Q: What surface of the target does the binder cover?

A: A largely helical patch on a DsrE family protein from Methanomicrobiales, mixing aromatic, small and charged side chains. The structures and binding effects discussed here are computed, plausible estimates rather than measurements.

Q: The target sequence is: MIKRYGAIHPLPDAACQPERDREYRIIFSITRPPGSGNENSPGFLHVARTVNALELGGVPPEHQHLVAIVHGKATPAVLSDPAYWRAFGRANPDSDLIRELAEHSVDICVCGQAFLNRGFRKHDLNQDVTLALSALTVLPTYQLKGYALMTYEEGA

The starting minibinder is: SEELEREREAIIAIARKALKKYSGWSEEKLRAFVKYIRALEDEKEVRELLEFARKWLAKKEAQ

Modelled complex:
């Protein structure tokens, strides 16, 4: 489980428990920046909570296939800390959370079109994030492969 | 090289001095940043970041 992020209450008697034998394939669309400079982006927090909720419900890590595609206003979150400092004058508030998610086998990619159109260079990218062609192809490609789409970013 | 190491340490010194003061970095975030900088091998990238860091600090201290 991810200990620093995505806290979840144990509710063993609650309805709609995860299916322990199911392969969970989920693609998260992440578009919202953090609410303030010291807060994480809500989409990344929701990915962490999803990892923890699935594990709490008895879904082992080898049955979790989680992909996040970062685009829209969230795009700067995938900068390395030095690149984020050059752009915004501070460390990236999401860099530690992104590292934790990658260590839990979450595949994190960014829309290359959004990234380049903002003037970021490929070497400005966080080392734990993959440069994809476009969210326009990533989202449908994963859904055609049977990934459930998660767009929930509210109230993280 | 000795120059690369010296430049990395110059960036780190600026970060320790100013990023908590002017940017609200936590000690944990600063520690992770230091580790990242000490692992950079691209001499051009380190030099460019040091130039930026010096200009940034000078601007902040003039305010």
């Amino acid at each position: 489980m991810i200990k620093r992020y995505g806290a979840i209450h144990p509710l063993p008697d609650a309805a709609c428990q995860p299916e322990r034998d199911r392969e969970y394939r989920i693609i998260f669309s992440i578009t919202r920046p953090p609410g303030s400079g010291n807060e994480n982006s809500p989409g990344f927090l929701h990915v962490a909570r999803t990892v923890n909720a699935l594990e709490l419900g008895g879904v082992p890590p080898e049955h979790q296939h989680l992909v996040a595609i970062v685009h829209g206003k969230a795009t700067p979150a995938v900068l390395s800390d030095p690149a984020y400092w050059r752009a915004f004058g501070r460390a990236n508030p999401d860099s530690d959370l992104i590292r934790e998610l990658a260590e839990h086998s979450v595949d994190i990619c960014v829309c290359g079109q959004a990234f380049l159109n903002r003037g970021f260079r490929k070497h400005d990218l966080n080392q734990d994030v993959t440069l994809a062609l476009s969210a326009l192809t990533v989202l449908p490609t994963y859904q055609l492969k049977g990934y459930a789409l998660m767009t929930y970013e509210e109230g993280a | 090289s000795e120059e690369l190491e010296r430049e990395r340490e110059a960036i780190i010194a600026i970060a320790r001095k100013a990023l908590k003061k002017y940017s609200g970095w936590s000690e944990e975030k600063l520690r992770a940043f230091v580790k990242y900088i000490r692992a950079l091998e691209d001499e051009k990238e380190v030099r460019e970041l040091l130039e930026f860091a010096r200009k940034w600090l000078a601007k902040k201290e003039a305010q």

How do I tell their residues apart?

A: The binder has 63 residues, and every higher number here belongs to the target. Each round alters the working design, the best so far.

Q: What comes of alanine in place of Ser23 and tyrosine in place of Phe52?

A: Ser23, in the first helix, touches the target's Arg90; Phe52, in the third, lies against its Trp85 and Arg86. The predicted effect is negative. No reliable binding arrangement emerges, and either swap could be responsible.

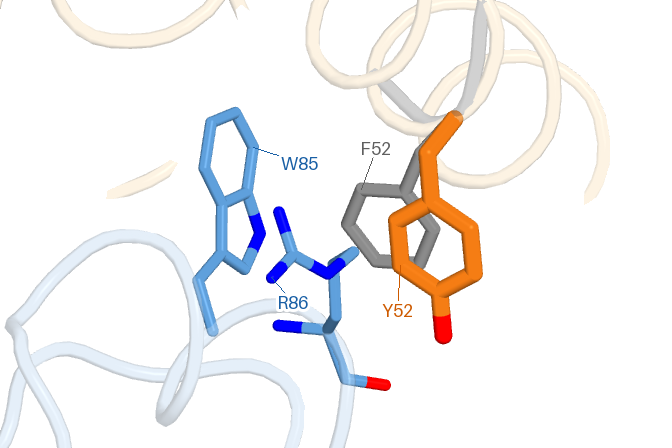
Tyrosine in place of Phe52, overlaid on the earlier pose by Trp85 and Arg86, with old side chain gray, new orange and target blue. Only one of the repeated predictions is pictured each time, with dashes for its possible hydrogen bonds; the description keeps to bonds found in a majority of the models.

Q: Arginine in place of Leu49 and aspartate in place of Phe52?

A: Leu49, also in the third helix, touches the target's Pro82, while Phe52 covers Trp85 and Arg86. The variant is inferior by the score. Its placement is uncertain; charges probably suit this greasy contact poorly.

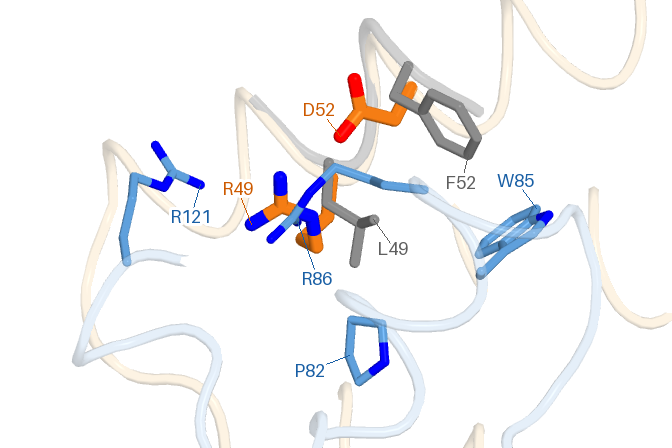
Arg49 and Asp52 overlaid near Pro82, Trp85 and Arg86.

Q: Aspartate in place of Glu41 and phenylalanine in place of Leu49?

A: Glu41, in a loop, has no lasting contact; Leu49 meets Pro82. Predicted affinity rises, and both swaps are kept. Phe49 reaches the target's Trp85 and Arg86, while Asp41 stays uninvolved, so the broader ring is the likelier cause.

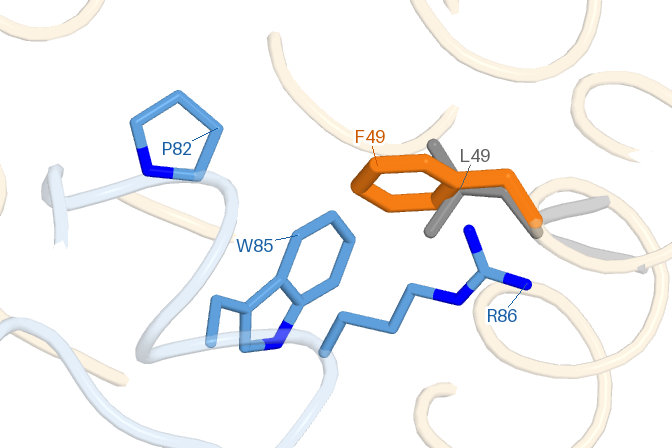
Phenylalanine in place of Leu49 by Pro82, Trp85 and Arg86, with the old binder overlaid.

Q: Phenylalanine in place of Ser23 and serine in place of Ala39?

A: Ser23 now only grazes the target's Gly89, and Ala39, in the second helix, has no regular partner. The modelled interface improves greatly, and both enter the working design. Phe23 spreads over Trp85, Arg90 and Ala91, plausibly covering surface that serine cannot reach. Ser39 adds no contact.

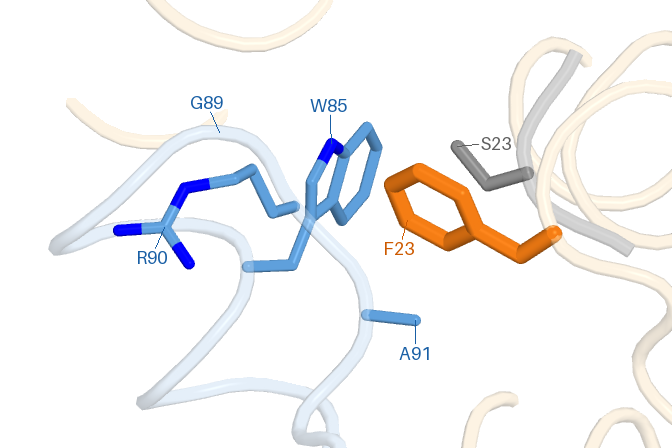
Phenylalanine in place of Ser23 near Trp85, Gly89, Arg90 and Ala91.

Q: Methionine in place of Leu50 and tyrosine in place of Phe52?

A: Leu50 makes no steady target contact; Phe52 touches Trp85, Arg86 and Gly89. This is expected to be a much weaker binder. It cannot be placed with confidence, and tyrosine's extra hydroxyl is one suspect.

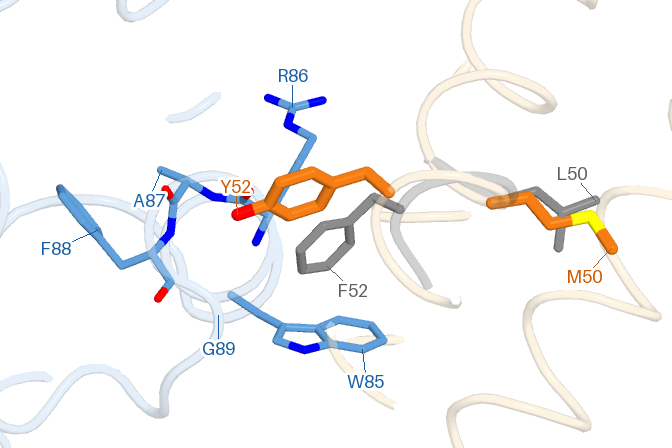
Met50 and Tyr52 overlaid near target residues Trp85 through Gly89.

Q: Tyrosine in place of Phe52 with methionine in place of Leu57?

A: Phe52 has those same partners, and Leu57 has none. Predicted affinity falls sharply. Again no dependable pose appears. Tyr52 has now accompanied three different swaps with losses each time, suggesting its hydroxyl fits badly, though it is never tried alone.

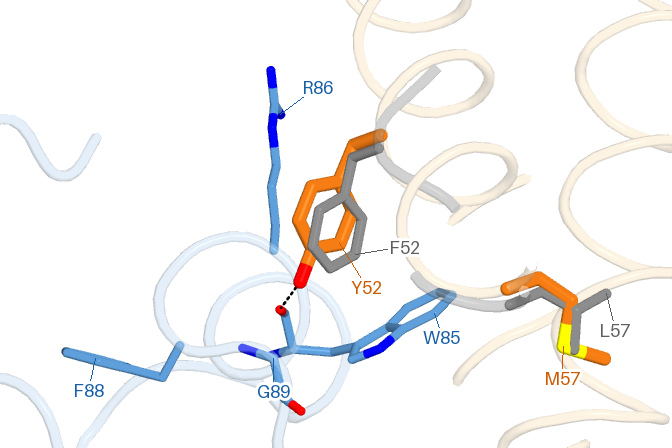
Tyr52 and Met57 with Trp85, Arg86, Phe88 and Gly89.

Q: Histidine in place of Phe23 and valine in place of Phe52?

A: Both rings touch the target's Trp85, with Phe23 also on Arg90 and Ala91. The modelled interface deteriorates badly. The pose is unresolved, perhaps because histidine is more polar and valine shorter and less suited to a helix.

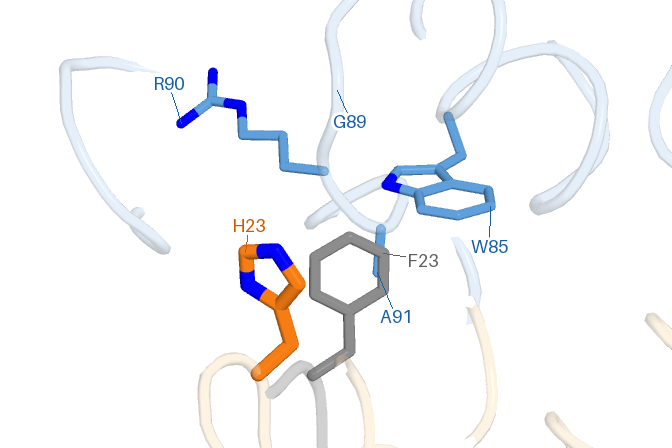
Histidine in place of Phe23 near Trp85, Arg90 and Ala91.

Q: Valine in place of Ile37 and tyrosine in place of Trp56?

A: Ile37, in the second helix, has no steady target contact. Trp56, in the third, rests on Trp85 and Gly89 and hydrogen-bonds to the latter's backbone. The predicted effect is strongly negative. Tyr56 retains only Trp85, so losing the indole's reach and hydrogen bond probably matters.

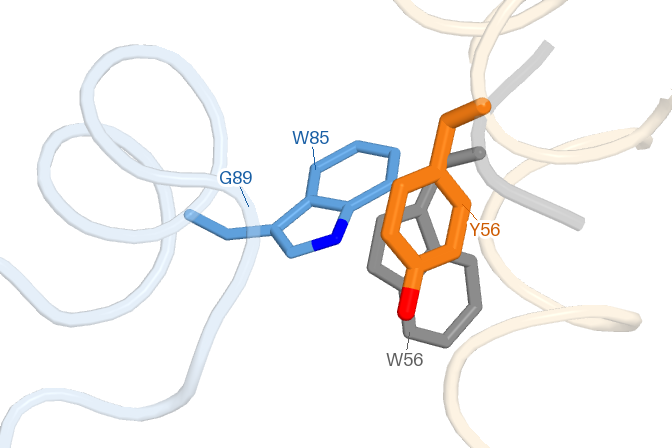
Tyrosine in place of Trp56 beside Trp85 and Gly89.

Q: Glutamate in place of Phe23 and glutamine in place of Trp56?

A: These rings share Trp85, with Phe23 extending to Arg90 and Ala91, and Trp56 to Gly89. By the score, the result is inferior. Glu23 merely brushes Gly89, and Gln56 touches just Trp85. Flexible polar chains seem poor substitutes for flat rings.

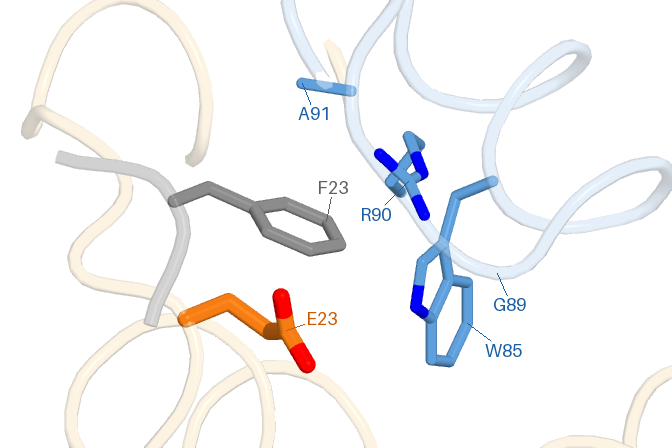
Glutamate in place of Phe23 near Trp85, Gly89, Arg90 and Ala91.

Q: Serine in place of Phe23 and isoleucine in place of Phe49?

A: Phe23 covers Trp85, Arg90 and Ala91; Phe49 here spans Pro82, Trp85 and Arg86. A far weaker binder is expected. Ser23 hardly reaches Gly89, and Ile49 keeps only Arg86. Both let go of the target's Trp85, the likely cost.

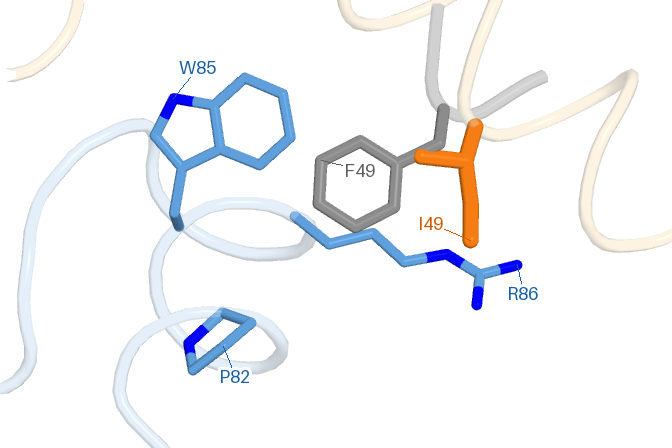
Isoleucine in place of Phe49 near Pro82, Trp85 and Arg86.

Q: Methionine in place of Glu28 and alanine in place of Glu45?

A: Glu28, in the second helix, forms a salt bridge with the target's Arg99. Glu45, in the third, forms one with Arg121 and hydrogen-bonds to His123. Predicted affinity falls. Met28 only skims Arg99 and Ala45 loses its partners, suggesting that at least one acid is useful.

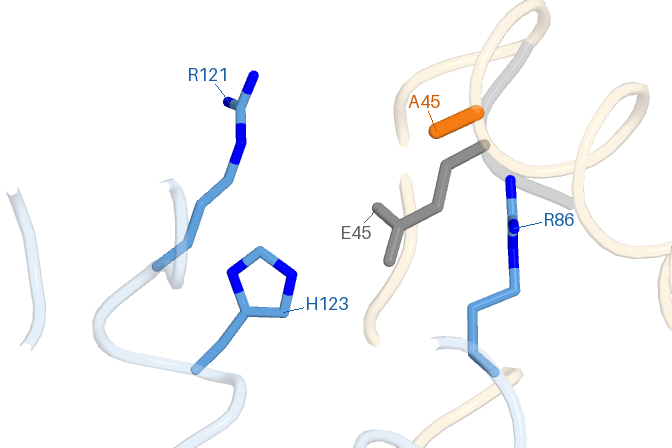
Alanine in place of Glu45 near Arg86, Arg121 and His123.

Q: Threonine in place of Phe23 and glutamine in place of Tyr36?

A: Phe23 lies on Trp85, Arg90 and Ala91; Tyr36, in the second helix, on the target's Pro82 and His123. The variant is far inferior by the score. No trustworthy arrangement remains, possibly because two separate patches lose their aromatic cover.

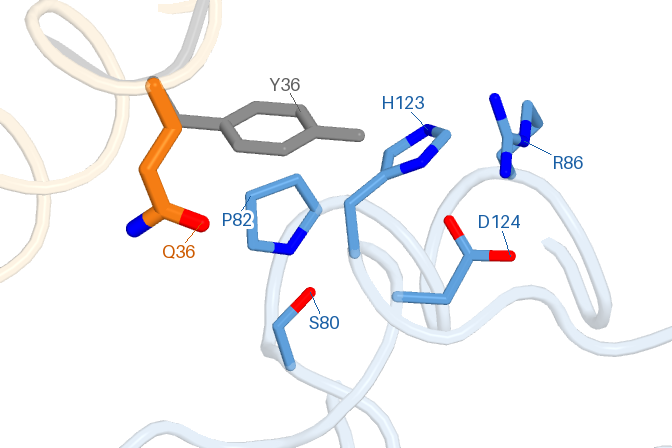
Glutamine in place of Tyr36, overlaid near Pro82, Arg86, His123 and Asp124.

Q: Leucine in place of Phe49 and isoleucine in place of Phe52?

A: Both rings lean on Trp85 and Arg86. The modelled interface deteriorates severely. With the pose uncertain, the reason is a guess: leucine undoes the earlier enlargement, and isoleucine's branch near the backbone may fit awkwardly.

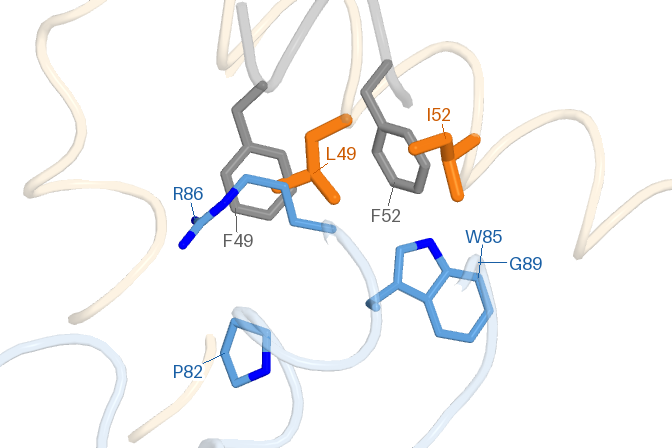
Leu49 and Ile52 near Pro82, Trp85, Arg86 and Gly89.

Q: Valine in place of Ile37 and leucine in place of Phe52?

A: Ile37 is off the interface; Phe52 contacts Trp85, Arg86 and Gly89. The predicted effect is positive, and the working design takes both. Val37 makes no contact and Leu52 scarcely meets Arg86, so their own contacts do not explain the gain. Shifts elsewhere may help: the binder's Trp25 gains Trp85, Tyr36 gains Ala83, and Lys29 pairs with Asp81, although Phe23 loses Arg90 and Ala91.

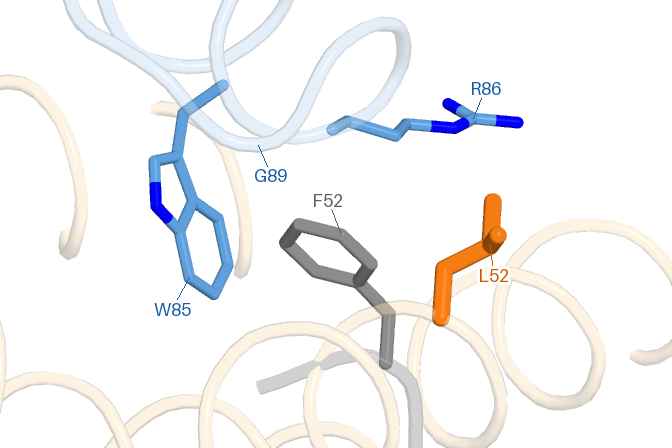
Leucine in place of Phe52 near Trp85, Arg86 and Gly89.

Q: Alanine in place of Phe33 and tyrosine in place of Phe49?

A: Phe33, in the second helix, sits against the target's Pro82 and Trp85; Phe49 against Trp85 and Arg86. Predicted affinity drops steeply. No clear pose survives. Alanine may leave a hollow, or the hydroxyl may intrude.

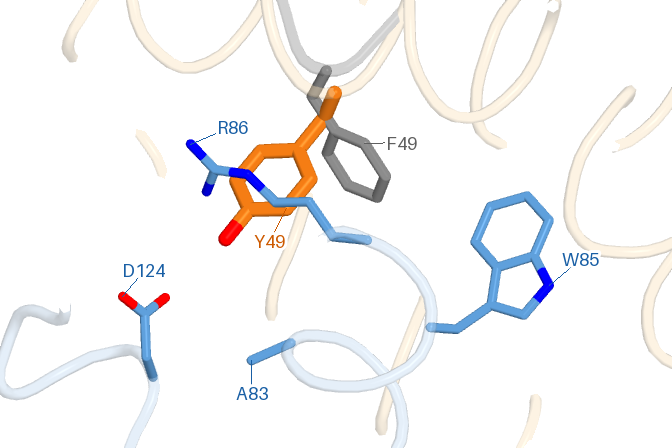
Tyrosine in place of Phe49, overlaid near Ala83, Trp85, Arg86 and Asp124.

Q: Leucine in place of Phe33 and glycine in place of Leu40?

A: Phe33 touches Pro82 and Trp85, and Leu40, in a loop, touches the target's His123. The expectation is a much weaker binder. Placement is again doubtful; both swaps remove nonpolar surface, and glycine may loosen the loop.

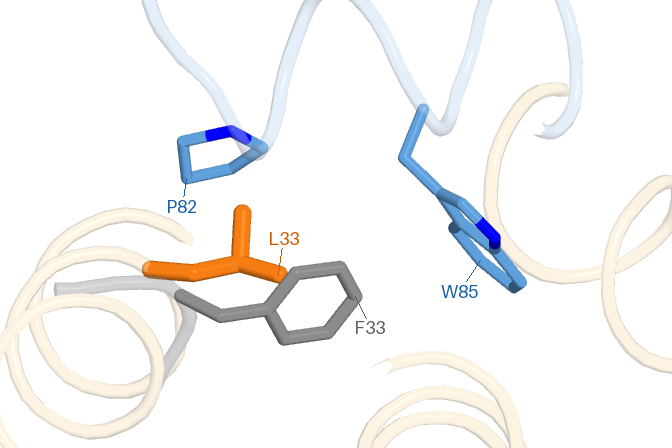
Leucine in place of Phe33, overlaid beside Pro82 and Trp85.

Q: Aspartate in place of Glu28 and methionine in place of Leu52?

A: Glu28 pairs with Arg99, while Leu52 just grazes Arg86. Predicted affinity is essentially unchanged, so the working design stands. The shorter Asp28 loses the salt bridge, and Met52 settles against Trp85 and Arg86; these effects may cancel.

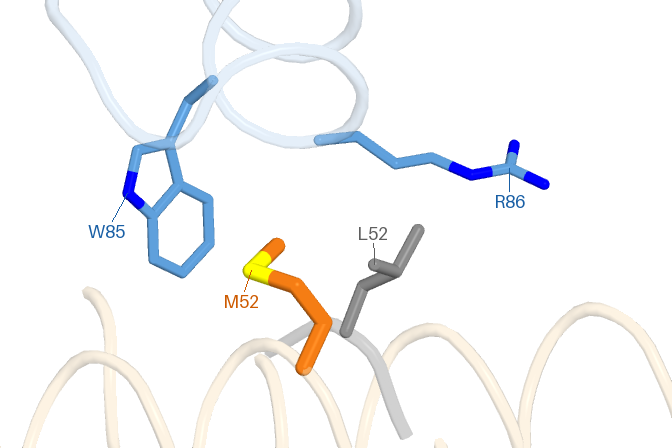
Methionine in place of Leu52 beside Trp85 and Arg86.

Q: Which design comes out best?

A: The one carrying Phe23, Val37, Ser39, Asp41, Phe49 and Leu52, far superior to the start by the score, with a confidently predicted interface: SEELEREREAIIAIARKALKKYFGWSEEKLRAFVKYVRSLDDEKEVREFLELARKWLAKKEAQ

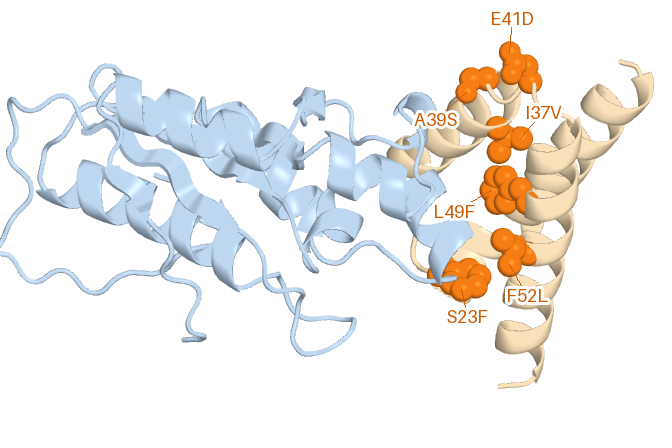
The final complex, target pale blue and binder pale orange, with changed side chains as orange spheres.

Q: What does this target want from a binder?

A: The predictions favor surrounding its Trp85 with large nonpolar side chains: phenylalanine at binder positions 23, 33 and 49, and tryptophan at 56, which also hydrogen-bonds to the target's backbone. Tyr36 and Leu40 extend the cover to His123. Around this core, the binder's Glu28, Lys29 and Glu45 pair with Arg99, Asp81 and Arg86 in the final model.

Position 52 accommodates leucine, methionine or phenylalanine, whereas variants with tyrosine, aspartate, valine or isoleucine there fare poorly. The predictions also disfavor shrinking the core rings, making them polar, or removing both acids. Since swaps always come in pairs, each single-position preference remains an inference.